# Tuning a minibinder against PTS fructose transporter subunit IIA

The target is the bacterial PTS fructose transporter subunit IIA, or possibly one domain of it.

Target sequence: MGGSSVSLAGLLKPGMVNLGLKASSRDGILKELVSLAPLGEKAQHILLVNLRQREELGSTGIGRGVAIPHCRSLMLNSLTLIAGRSKAGVDFGSIDKKPARLFLLIIAPPHDPKNIYLITLGRIAQLAKDLAPNDPLYTADTPAEFIARLAELEKAL

Starting minibinder: SKLELAKKVDKIADKALELKKKYGLTSKEFINLFWKEFKKFLREEGFDPEYVDEKKNIALKYVGNSDFDYFILKFIVKSFAIDFLERYVF

Predicted starting complex, target first:
């Protein structure tokens, strides 16, 4: 664990980034993010149910404009990262009462003996700790630029 | 119920954050306090707290000596605790 790491940028492909999320509700954001998962429509629906159930146990809005929706799901057999951005921001039930504009969705398989899920959640929290409100993640024009900026932020950890 | 257990976890986190603020605890001291109370909660509910220290050690590693705001600290401990409940309790 000490020397082992999961590359957030390495998990993220351009097709898994939506820089123009349009929904105005938490559930709508989850639906838009899930639509990018590499799954058929029925499996996406099951994944969405898994995310709703997890969100009901406690909001995943971490404050400071960021939400990290997450769950384990049988629908995927490897750790999956999906990213999105909403210009207007959406109420995600964050404890600081501020809307979330940046979304990092993490889905992990149920079998995870090396705790990759929790390690990845920890890395995202560490990255979010000092994320400036005007970071280039909020203004990147393309998924490739977004992913490149995420890689820069991760490297500085 | 699942929701009732999750709300209890939330209350444990909020109390630990209150004590962190009141006594100037470090992020590491907060993590240790939360996990001590979470293990006590698990035992009171009749669950074996096996593997809980593994999750705590992951959380301790990521906070290091850093000064995290308490929204992020609450996210870390709650996400880890809910994952434990979903895997071993629910």
């Amino acid at each position: 664990m000490g020397g082992s790491s999961v590359s957030l940028a390495g998990l993220l492909k351009p097709g898994m980034v939506n820089l123009g999320l349009k929904a105005s509700s938490r559930d709508g954001i989850l639906k838009e993010l899930v639509s990018l998962a590499p799954l058929g429509e029925k499996a996406q629906h099951i994944l969405l149910v898994n995310l709703r159930q997890r969100e009901e146990l406690g909001s995943t809005g971490i404050g400071r404009g960021v939400a990290i929706p997450h769950c384990r799901s049988l629908m995927l057999n490897s750790l999956t990262l999906i990213a999105g951005r909403s210009k207007a921001g959406v109420d995600f039930g964050s404890i600081d009462k501020k809307p979330a504009r940046l979304f990092l969705l993490i889905i992990a398989p149920p079998h995870d003996p090396k705790n990759i899920y929790l390690i990845t959640l920890g890395r995202i929290a560490q990255l979010a700790k000092d994320l400036a409100p005007n970071d280039p993640l909020y203004t990147a024009d393309t998924p490739a630029e977004f992913i490149a900026r995420l890689a820069e932020l991760e490297k500085a950890l | 119920s699942k929701l009732e257990l999750a709300k209890k976890v939330d209350k444990i986190a909020d109390k630990a954050l209150e004590l962190k603020k009141k006594y100037g605890l470090t992020s590491k001291e907060f993590i240790n306090l939360f996990w001590k109370e979470f293990k006590k909660f698990l035992r009171e509910e009749g669950f074996d707290p096996e593997y809980v220290d593994e999750k705590k050690n992951i959380a301790l590693k990521y906070v290091g000596n850093s000064d995290f705001d308490y929204f992020i600290l609450k996210f870390i401990v709650k996400s880890f605790a809910i994952d434990f409940l979903e895997r071993y309790v629910f």

Every structure and outcome described here is a computational prediction, with nothing measured in the lab.

## 1. What do Glu54Asn and Phe80Leu do?

In the starting binder, Glu54 hydrogen-bonds to target Asn115, and Phe80 rests against target Leu118. The variant ranks lower, so the start remains the incumbent, the best design so far. Asn54 makes no lasting contact, while Leu80 still reaches Leu118. Either the lost bond or the smaller hydrophobic side chain could be responsible.

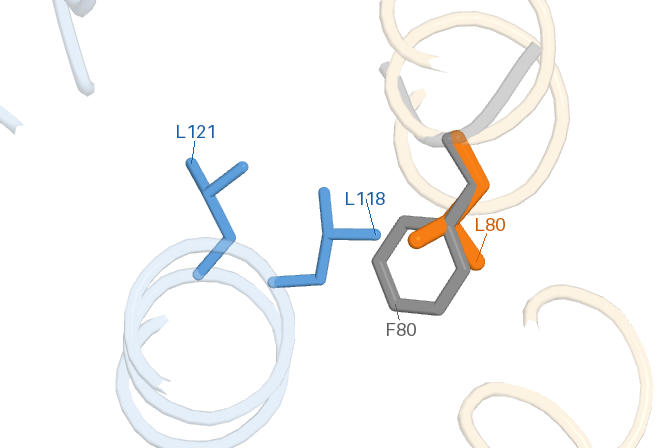
Phe80Leu beside target Leu118 and Leu121, with the old side chain gray, the new one orange and target residues blue. The close-ups each come from a single predicted structure, whose polar contacts are dashed; a bond that most other predictions lack is treated as absent in the text.

## 2. How do Tyr62Phe and Asp83Glu fare?

Binder Tyr62 lies across target Ile119, Gly122 and Arg123, hydrogen-bonding to the Ile119 backbone. Binder Asp83 forms a salt bridge with target Arg72. The rank hardly moves, and the incumbent stays. Glu83 preserves the bridge, while Phe62 loses the hydroxyl's bond but gains a backbone bond to target Gln126, which may compensate.

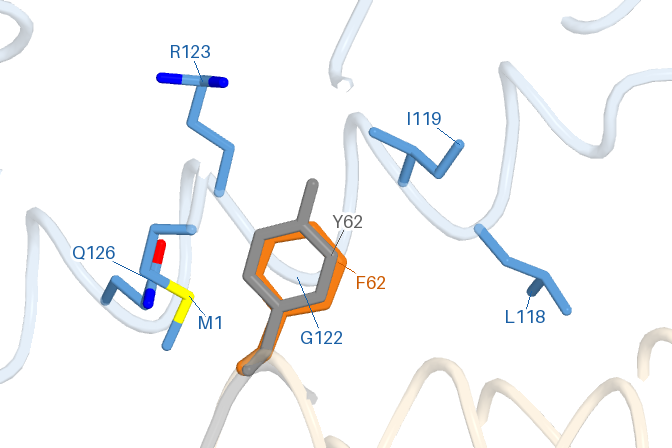
Tyr62Phe with target Ile119, Gly122, Arg123 and Gln126.

## 3. What happens with Phe75Ala and Glu86Tyr?

On binder helix 4, Phe75 nestles among target Ile62, Ile68, His70 and Ala125, and Glu86 touches target Leu57. This pair ranks lower. Tyr86 still meets Leu57, but Ala75 reaches only Ile62, and binder Ser79 loses its hydrogen bond to His70. Removing the ring probably leaves a largely hydrophobic pocket underfilled.

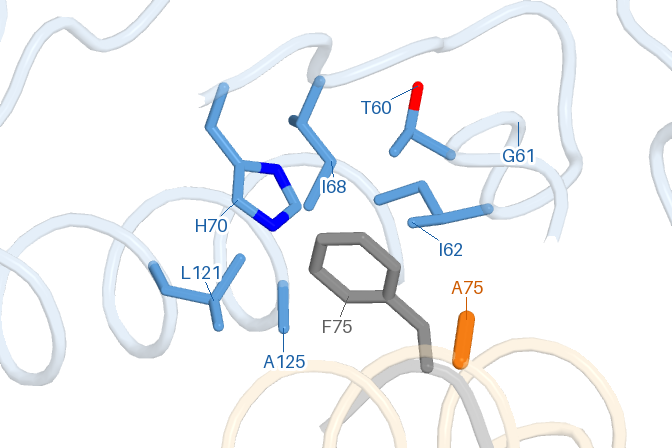
Phe75Ala among target Ile62, Ile68, His70 and Ala125.

## 4. Where do Glu54Gln and Phe71Tyr land?

Binder Glu54 bonds to target Asn115, and Phe71 leans on target Ile95 and Asp96. The result is roughly a tie, leaving the incumbent in place. Gln54 only grazes Asn115, while Tyr71 also reaches target Ile62, Gly63 and Arg64. The loss and gain may cancel.

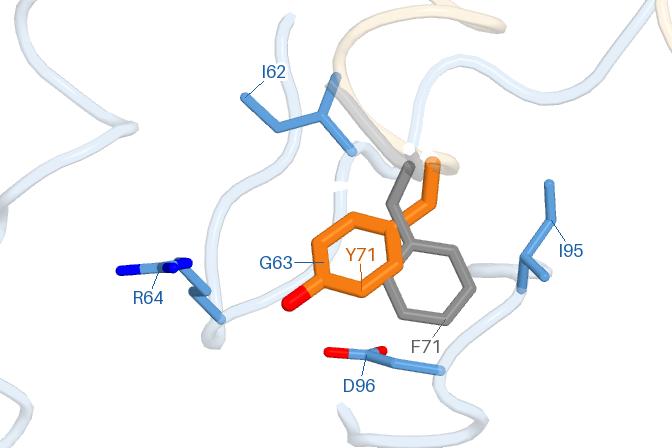
Phe71Tyr near target Ile62, Gly63, Arg64, Ile95 and Asp96.

## 5. What about Phe75Tyr and Arg87Trp?

Binder Phe75 occupies the pocket at target Ile62, Ile68 and His70, while Arg87 sits near another positive charge, target Arg72. The design ranks far lower. Trp87 removes that charge pairing and adds contacts, but Tyr75 now touches only target Thr60 and Ile62. The pocket may have no room for a polar hydroxyl, though the tryptophan could share the blame.

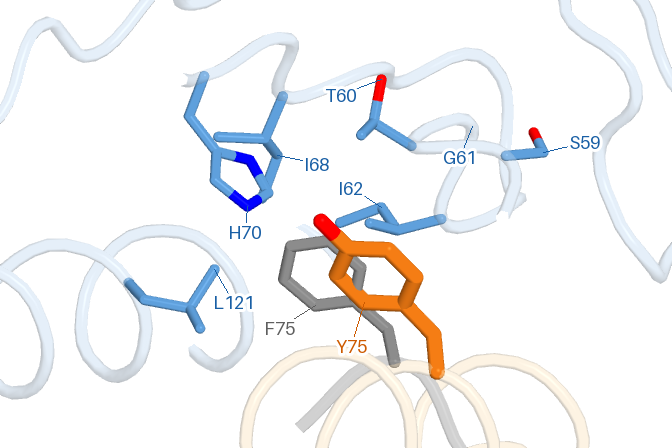
Phe75Tyr with target Thr60, Ile62, Ile68 and His70.

## 6. What comes of Phe71Ser and Phe90Trp?

Binder Phe71 lies against target Ile95 and Asp96, and the terminal Phe90 just brushes target Leu57. This step ranks higher, and both substitutions enter the incumbent. Ser71 still touches Ile95 and hydrogen-bonds to the backbone of target Ile62 and Gly63, while Trp90 settles onto Leu57. A small polar group may suit the exposed loop backbone, and a larger ring may cover the leucine better.

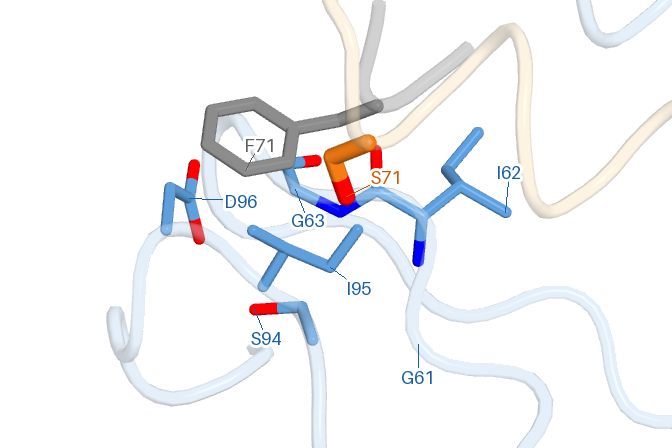
Phe71Ser beside target Ile62, Gly63, Ile95 and Asp96.

## 7. How do Phe75Leu and Phe80Trp compare?

In the new incumbent, Phe75 contacts target Ile62, Ile68 and His70, and Phe80 contacts target Leu118. The variant ranks much lower. Trp80 keeps its partner, but binder Ile58 loses touch with target Leu118 and Ile119. Leu75 trades His70 for target Thr60. Both a missing ring at 75 and crowding at 80 are plausible causes.

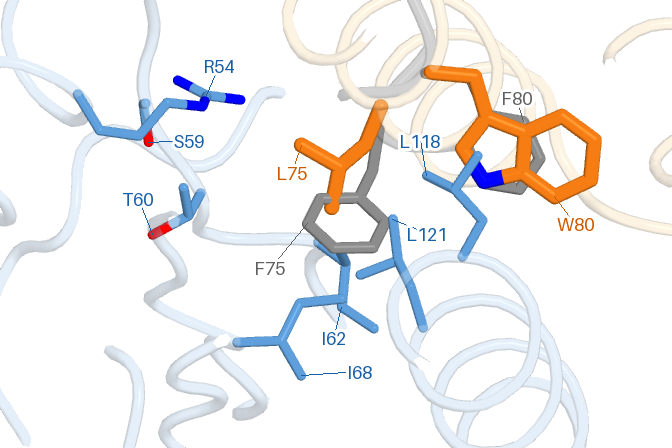
Phe75Leu and Phe80Trp with target Thr60, Ile62, Ile68 and Leu118.

## 8. What do Phe68Trp and Phe75Gln change?

Binder Phe68 sits in a loop against target Gln126 and Lys129, with Phe75 in its usual pocket. Again the design ranks far lower. Trp68 keeps its partners and adds target Ala125, whereas Gln75 loses target Ile68 and His70. A polar amide in a hydrophobic site is the likelier culprit.

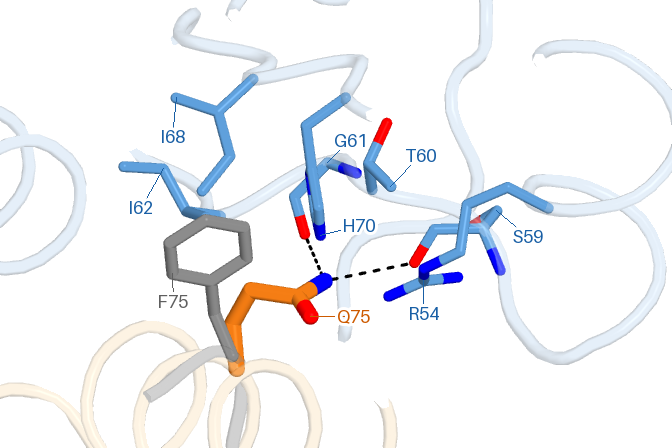
Phe75Gln among target Thr60, Ile62, Ile68 and His70.

## 9. What follows from Lys55Ile and Asp67Glu?

On binder helix 3, Lys55 hydrogen-bonds to target Asn115 and lies along target Leu118. Binder Asp67 skims target Lys129. The pair ranks higher and is carried forward. Ile55 gives up the bond but keeps Leu118, and Glu67 remains peripheral. Isoleucine may be a better neighbor for leucine, but the contacts alone don't explain the gain.

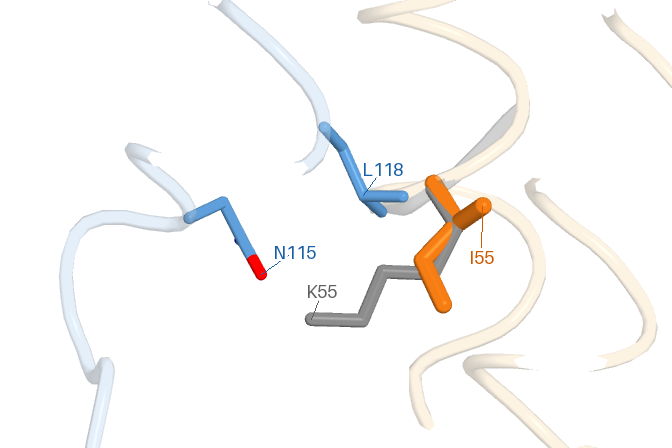
Lys55Ile next to target Asn115 and Leu118.

## 10. How do Leu3Tyr and Ser71Met fare?

Binder Leu3 grazes target Glu56 and Leu57, while Ser71 bonds to the target's Ile62 backbone and touches Ile95. The rank is about the same, so neither substitution is kept. Tyr3 stays marginal. Met71 lies against target Gly63, Ile95 and Asp96, perhaps making up in surface contact for the lost bond.

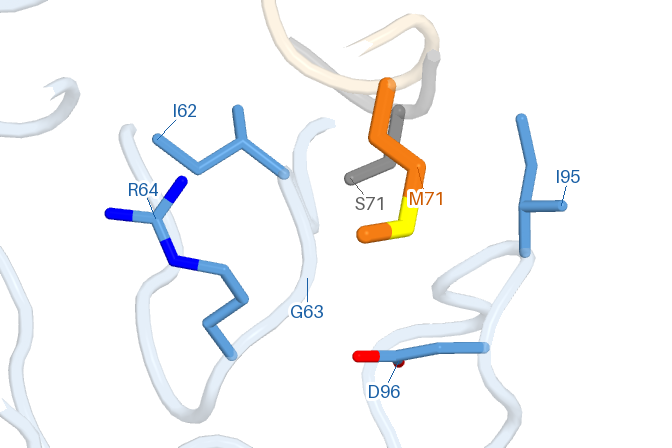
Ser71Met near target Ile62, Gly63, Ile95 and Asp96.

## 11. What about Lys2Arg and Ser71Asn?

Binder Lys2 scarcely reaches target Leu57, and Ser71 holds the backbone of target Ile62. This step finishes about level with the incumbent, which stays. Arg2 is just as peripheral, and Asn71 bonds instead to the backbone of target Ile95 and Asp96, apparently a fair exchange.

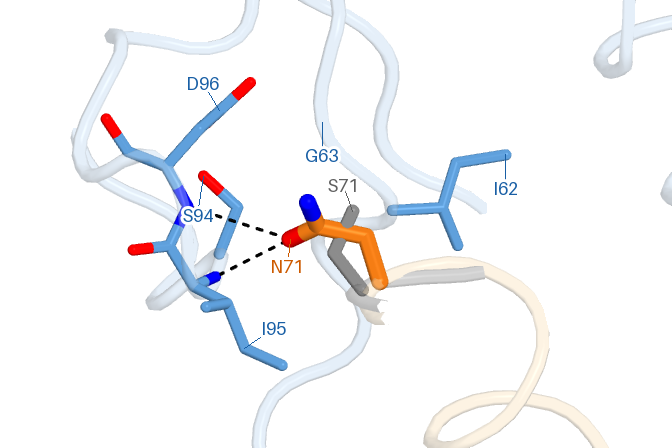
Ser71Asn with target Ile62, Gly63, Ile95 and Asp96.

## 12. Where do Tyr62Glu and Phe68Tyr land?

Binder Tyr62 covers target Ile119, Gly122, Arg123 and Gln126, and Phe68 meets target Gln126 and Lys129. Ranking about the same, the variant is set aside. Glu62 loses Arg123 but hydrogen-bonds to Gln126, and Tyr68 keeps both partners. Position 62 seems not to need a ring.

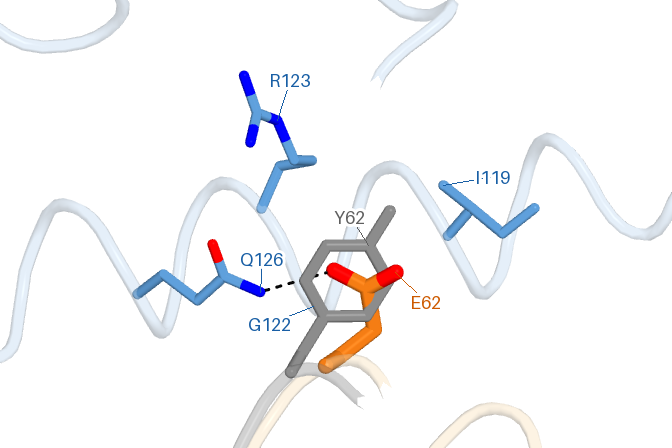
Tyr62Glu beside target Ile119, Gly122, Arg123 and Gln126.

## 13. What happens with Ser71Glu and Ile72Phe?

Binder Ser71 sits by target Ile62 and Ile95, and Ile72 fits against target Ala125 and Ala128. Together the substitutions rank lower. Glu71 bonds to the target backbone but brings its negative charge near target Asp96. Phe72 shifts toward target Gln126 and Lys129, and binder Ile76 loses Ala125. Repulsion, excess bulk or both could explain the drop.

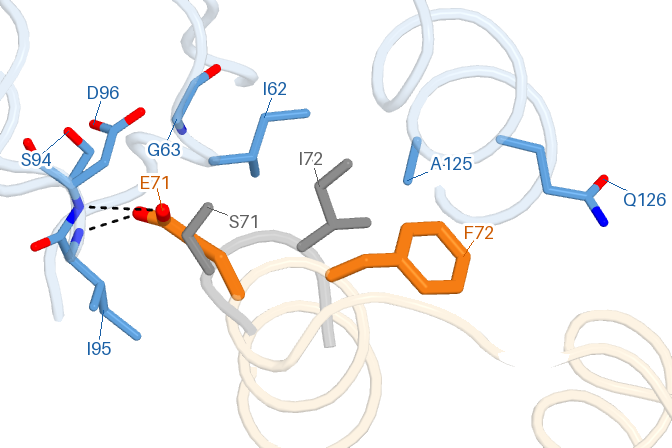
Ser71Glu and Ile72Phe with target Ile95, Asp96, Ala125 and Gln126.

## 14. What do Tyr62Thr and Lys78Val do?

Binder Tyr62 spans the target helix from Ile119 to Gln126, and Lys78 hydrogen-bonds to the backbone of target Leu57. The design ranks higher and becomes the incumbent. Thr62 keeps Gly122 and makes a backbone bond to Gln126, while Val78 has no stable partner. These sparser contacts offer no clear explanation, and neither substitution can be credited alone.

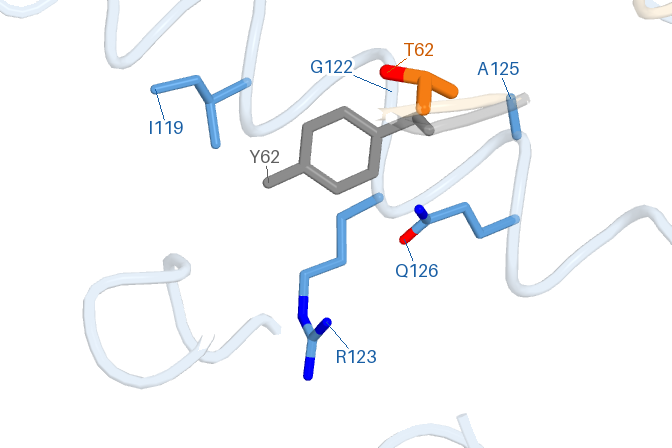
Tyr62Thr near target Ile119, Gly122, Arg123 and Gln126.

## 15. What comes of Lys61Glu and Trp90Phe?

Binder Lys61 brushes target Met1, Gly2 and Gln126, and Trp90 rests on target Leu57. Little changes in rank, and the incumbent holds. Glu61 remains at the fringe, while Phe90 keeps the Leu57 contact, suggesting that either ring serves in this background.

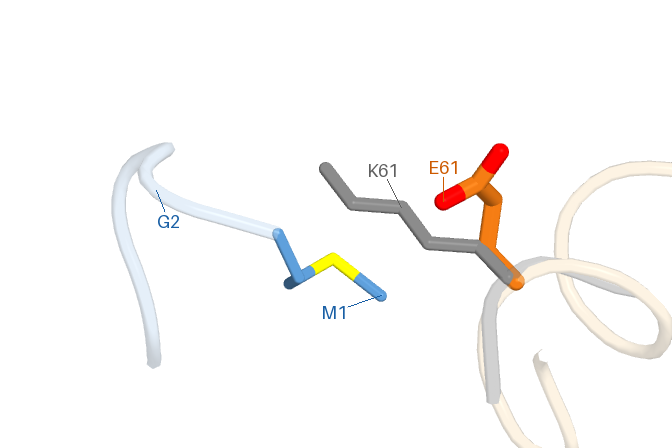
Lys61Glu beside target Met1 and Gly2.

## 16. How do Ser66Gly and Asp69Ser compare?

In the binder loop before helix 4, Ser66 touches target Lys129 and Asp69 forms a salt bridge with target Arg64. The variant ranks about level and is not adopted. Both contacts vanish, along with those of binder Ser71. The contacts don't account for the tie, although exposed salt bridges often contribute little.

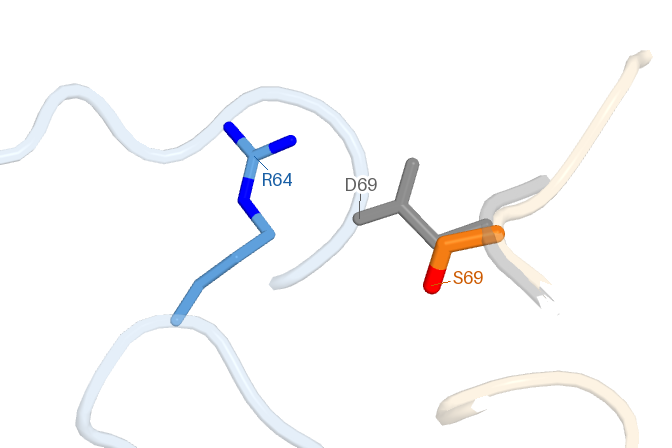
Asp69Ser next to target Arg64.

## 17. What do Leu17Phe and Lys61Thr change?

Binder Leu17 has only glancing contact with target Ile95, as does Lys61 with target Met1, Gly2 and Gln126. The rank is essentially unchanged, and the incumbent stays. Phe17 finds no consistent partner and Thr61 merely skims Gln126, so both probably lie too far out to matter much.

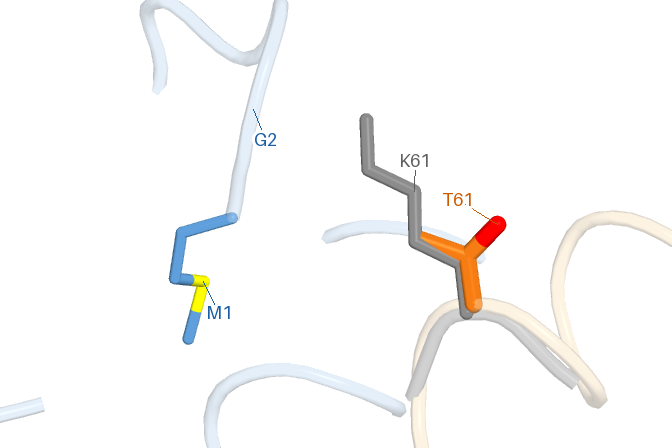
Lys61Thr with target Met1 and Gly2.

## 18. What follows from Glu67Tyr and Ser79Phe?

Binder Glu67 grazes target Lys129, while Ser79 hydrogen-bonds to target Arg54 and His70. This pair ranks lower and is dropped. Tyr67 stays peripheral. Phe79 presses against target His70, Tyr117, Leu118 and Leu121, but the hydrogen bonds disappear and binder Ile82 loses target Arg54 and Leu57. The ring probably crowds a site better suited to a small polar group.

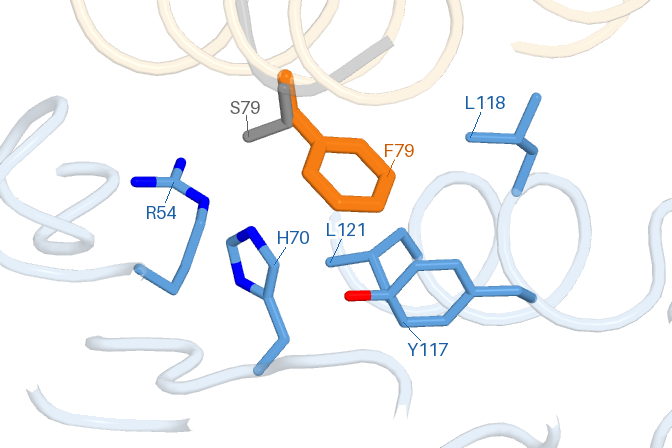
Ser79Phe among target Arg54, His70, Tyr117, Leu118 and Leu121.

## What does this target want from a binder?

The best design comes from step 14 and ranks far higher than the start, with a confidently predicted interface. It carries Lys55Ile, Tyr62Thr, Asp67Glu, Phe71Ser, Lys78Val and Phe90Trp.

Final sequence: SKLELAKKVDKIADKALELKKKYGLTSKEFINLFWKEFKKFLREEGFDPEYVDEIKNIALKTVGNSEFDYSILKFIVVSFAIDFLERYVW

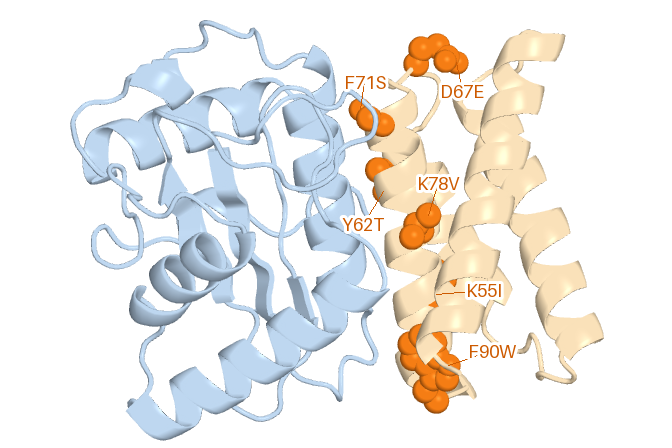
The final complex, with the target pale blue, the binder pale orange and side chains that differ from the start as orange spheres.

Because the substitutions come in pairs, preferences at single positions are inferences. Most clearly, the predictions favor keeping binder Phe75 against target Ile62, Ile68 and His70: variants carrying alanine, leucine, glutamine or tyrosine there all rank lower. Elsewhere on helix 4, they favor a small polar Ser79 facing target Arg54 and His70, Ile72 against target Ala125, and Phe80 against target Leu118. Either acidic side chain at binder position 83 can pair with target Arg72.

Around that core, the favored design places Ile55 by target Leu118, a compact Thr62 over target Gly122, and an aromatic residue at 90 on target Leu57. Binder position 71 accepts uncharged serine, asparagine or methionine, and fringe positions such as 2, 3, 17 and 61 appear tolerant.

The predictions argue against replacing binder Phe75, adding bulk at 72, 79 or 80, or placing a negative charge at 71 beside target Asp96.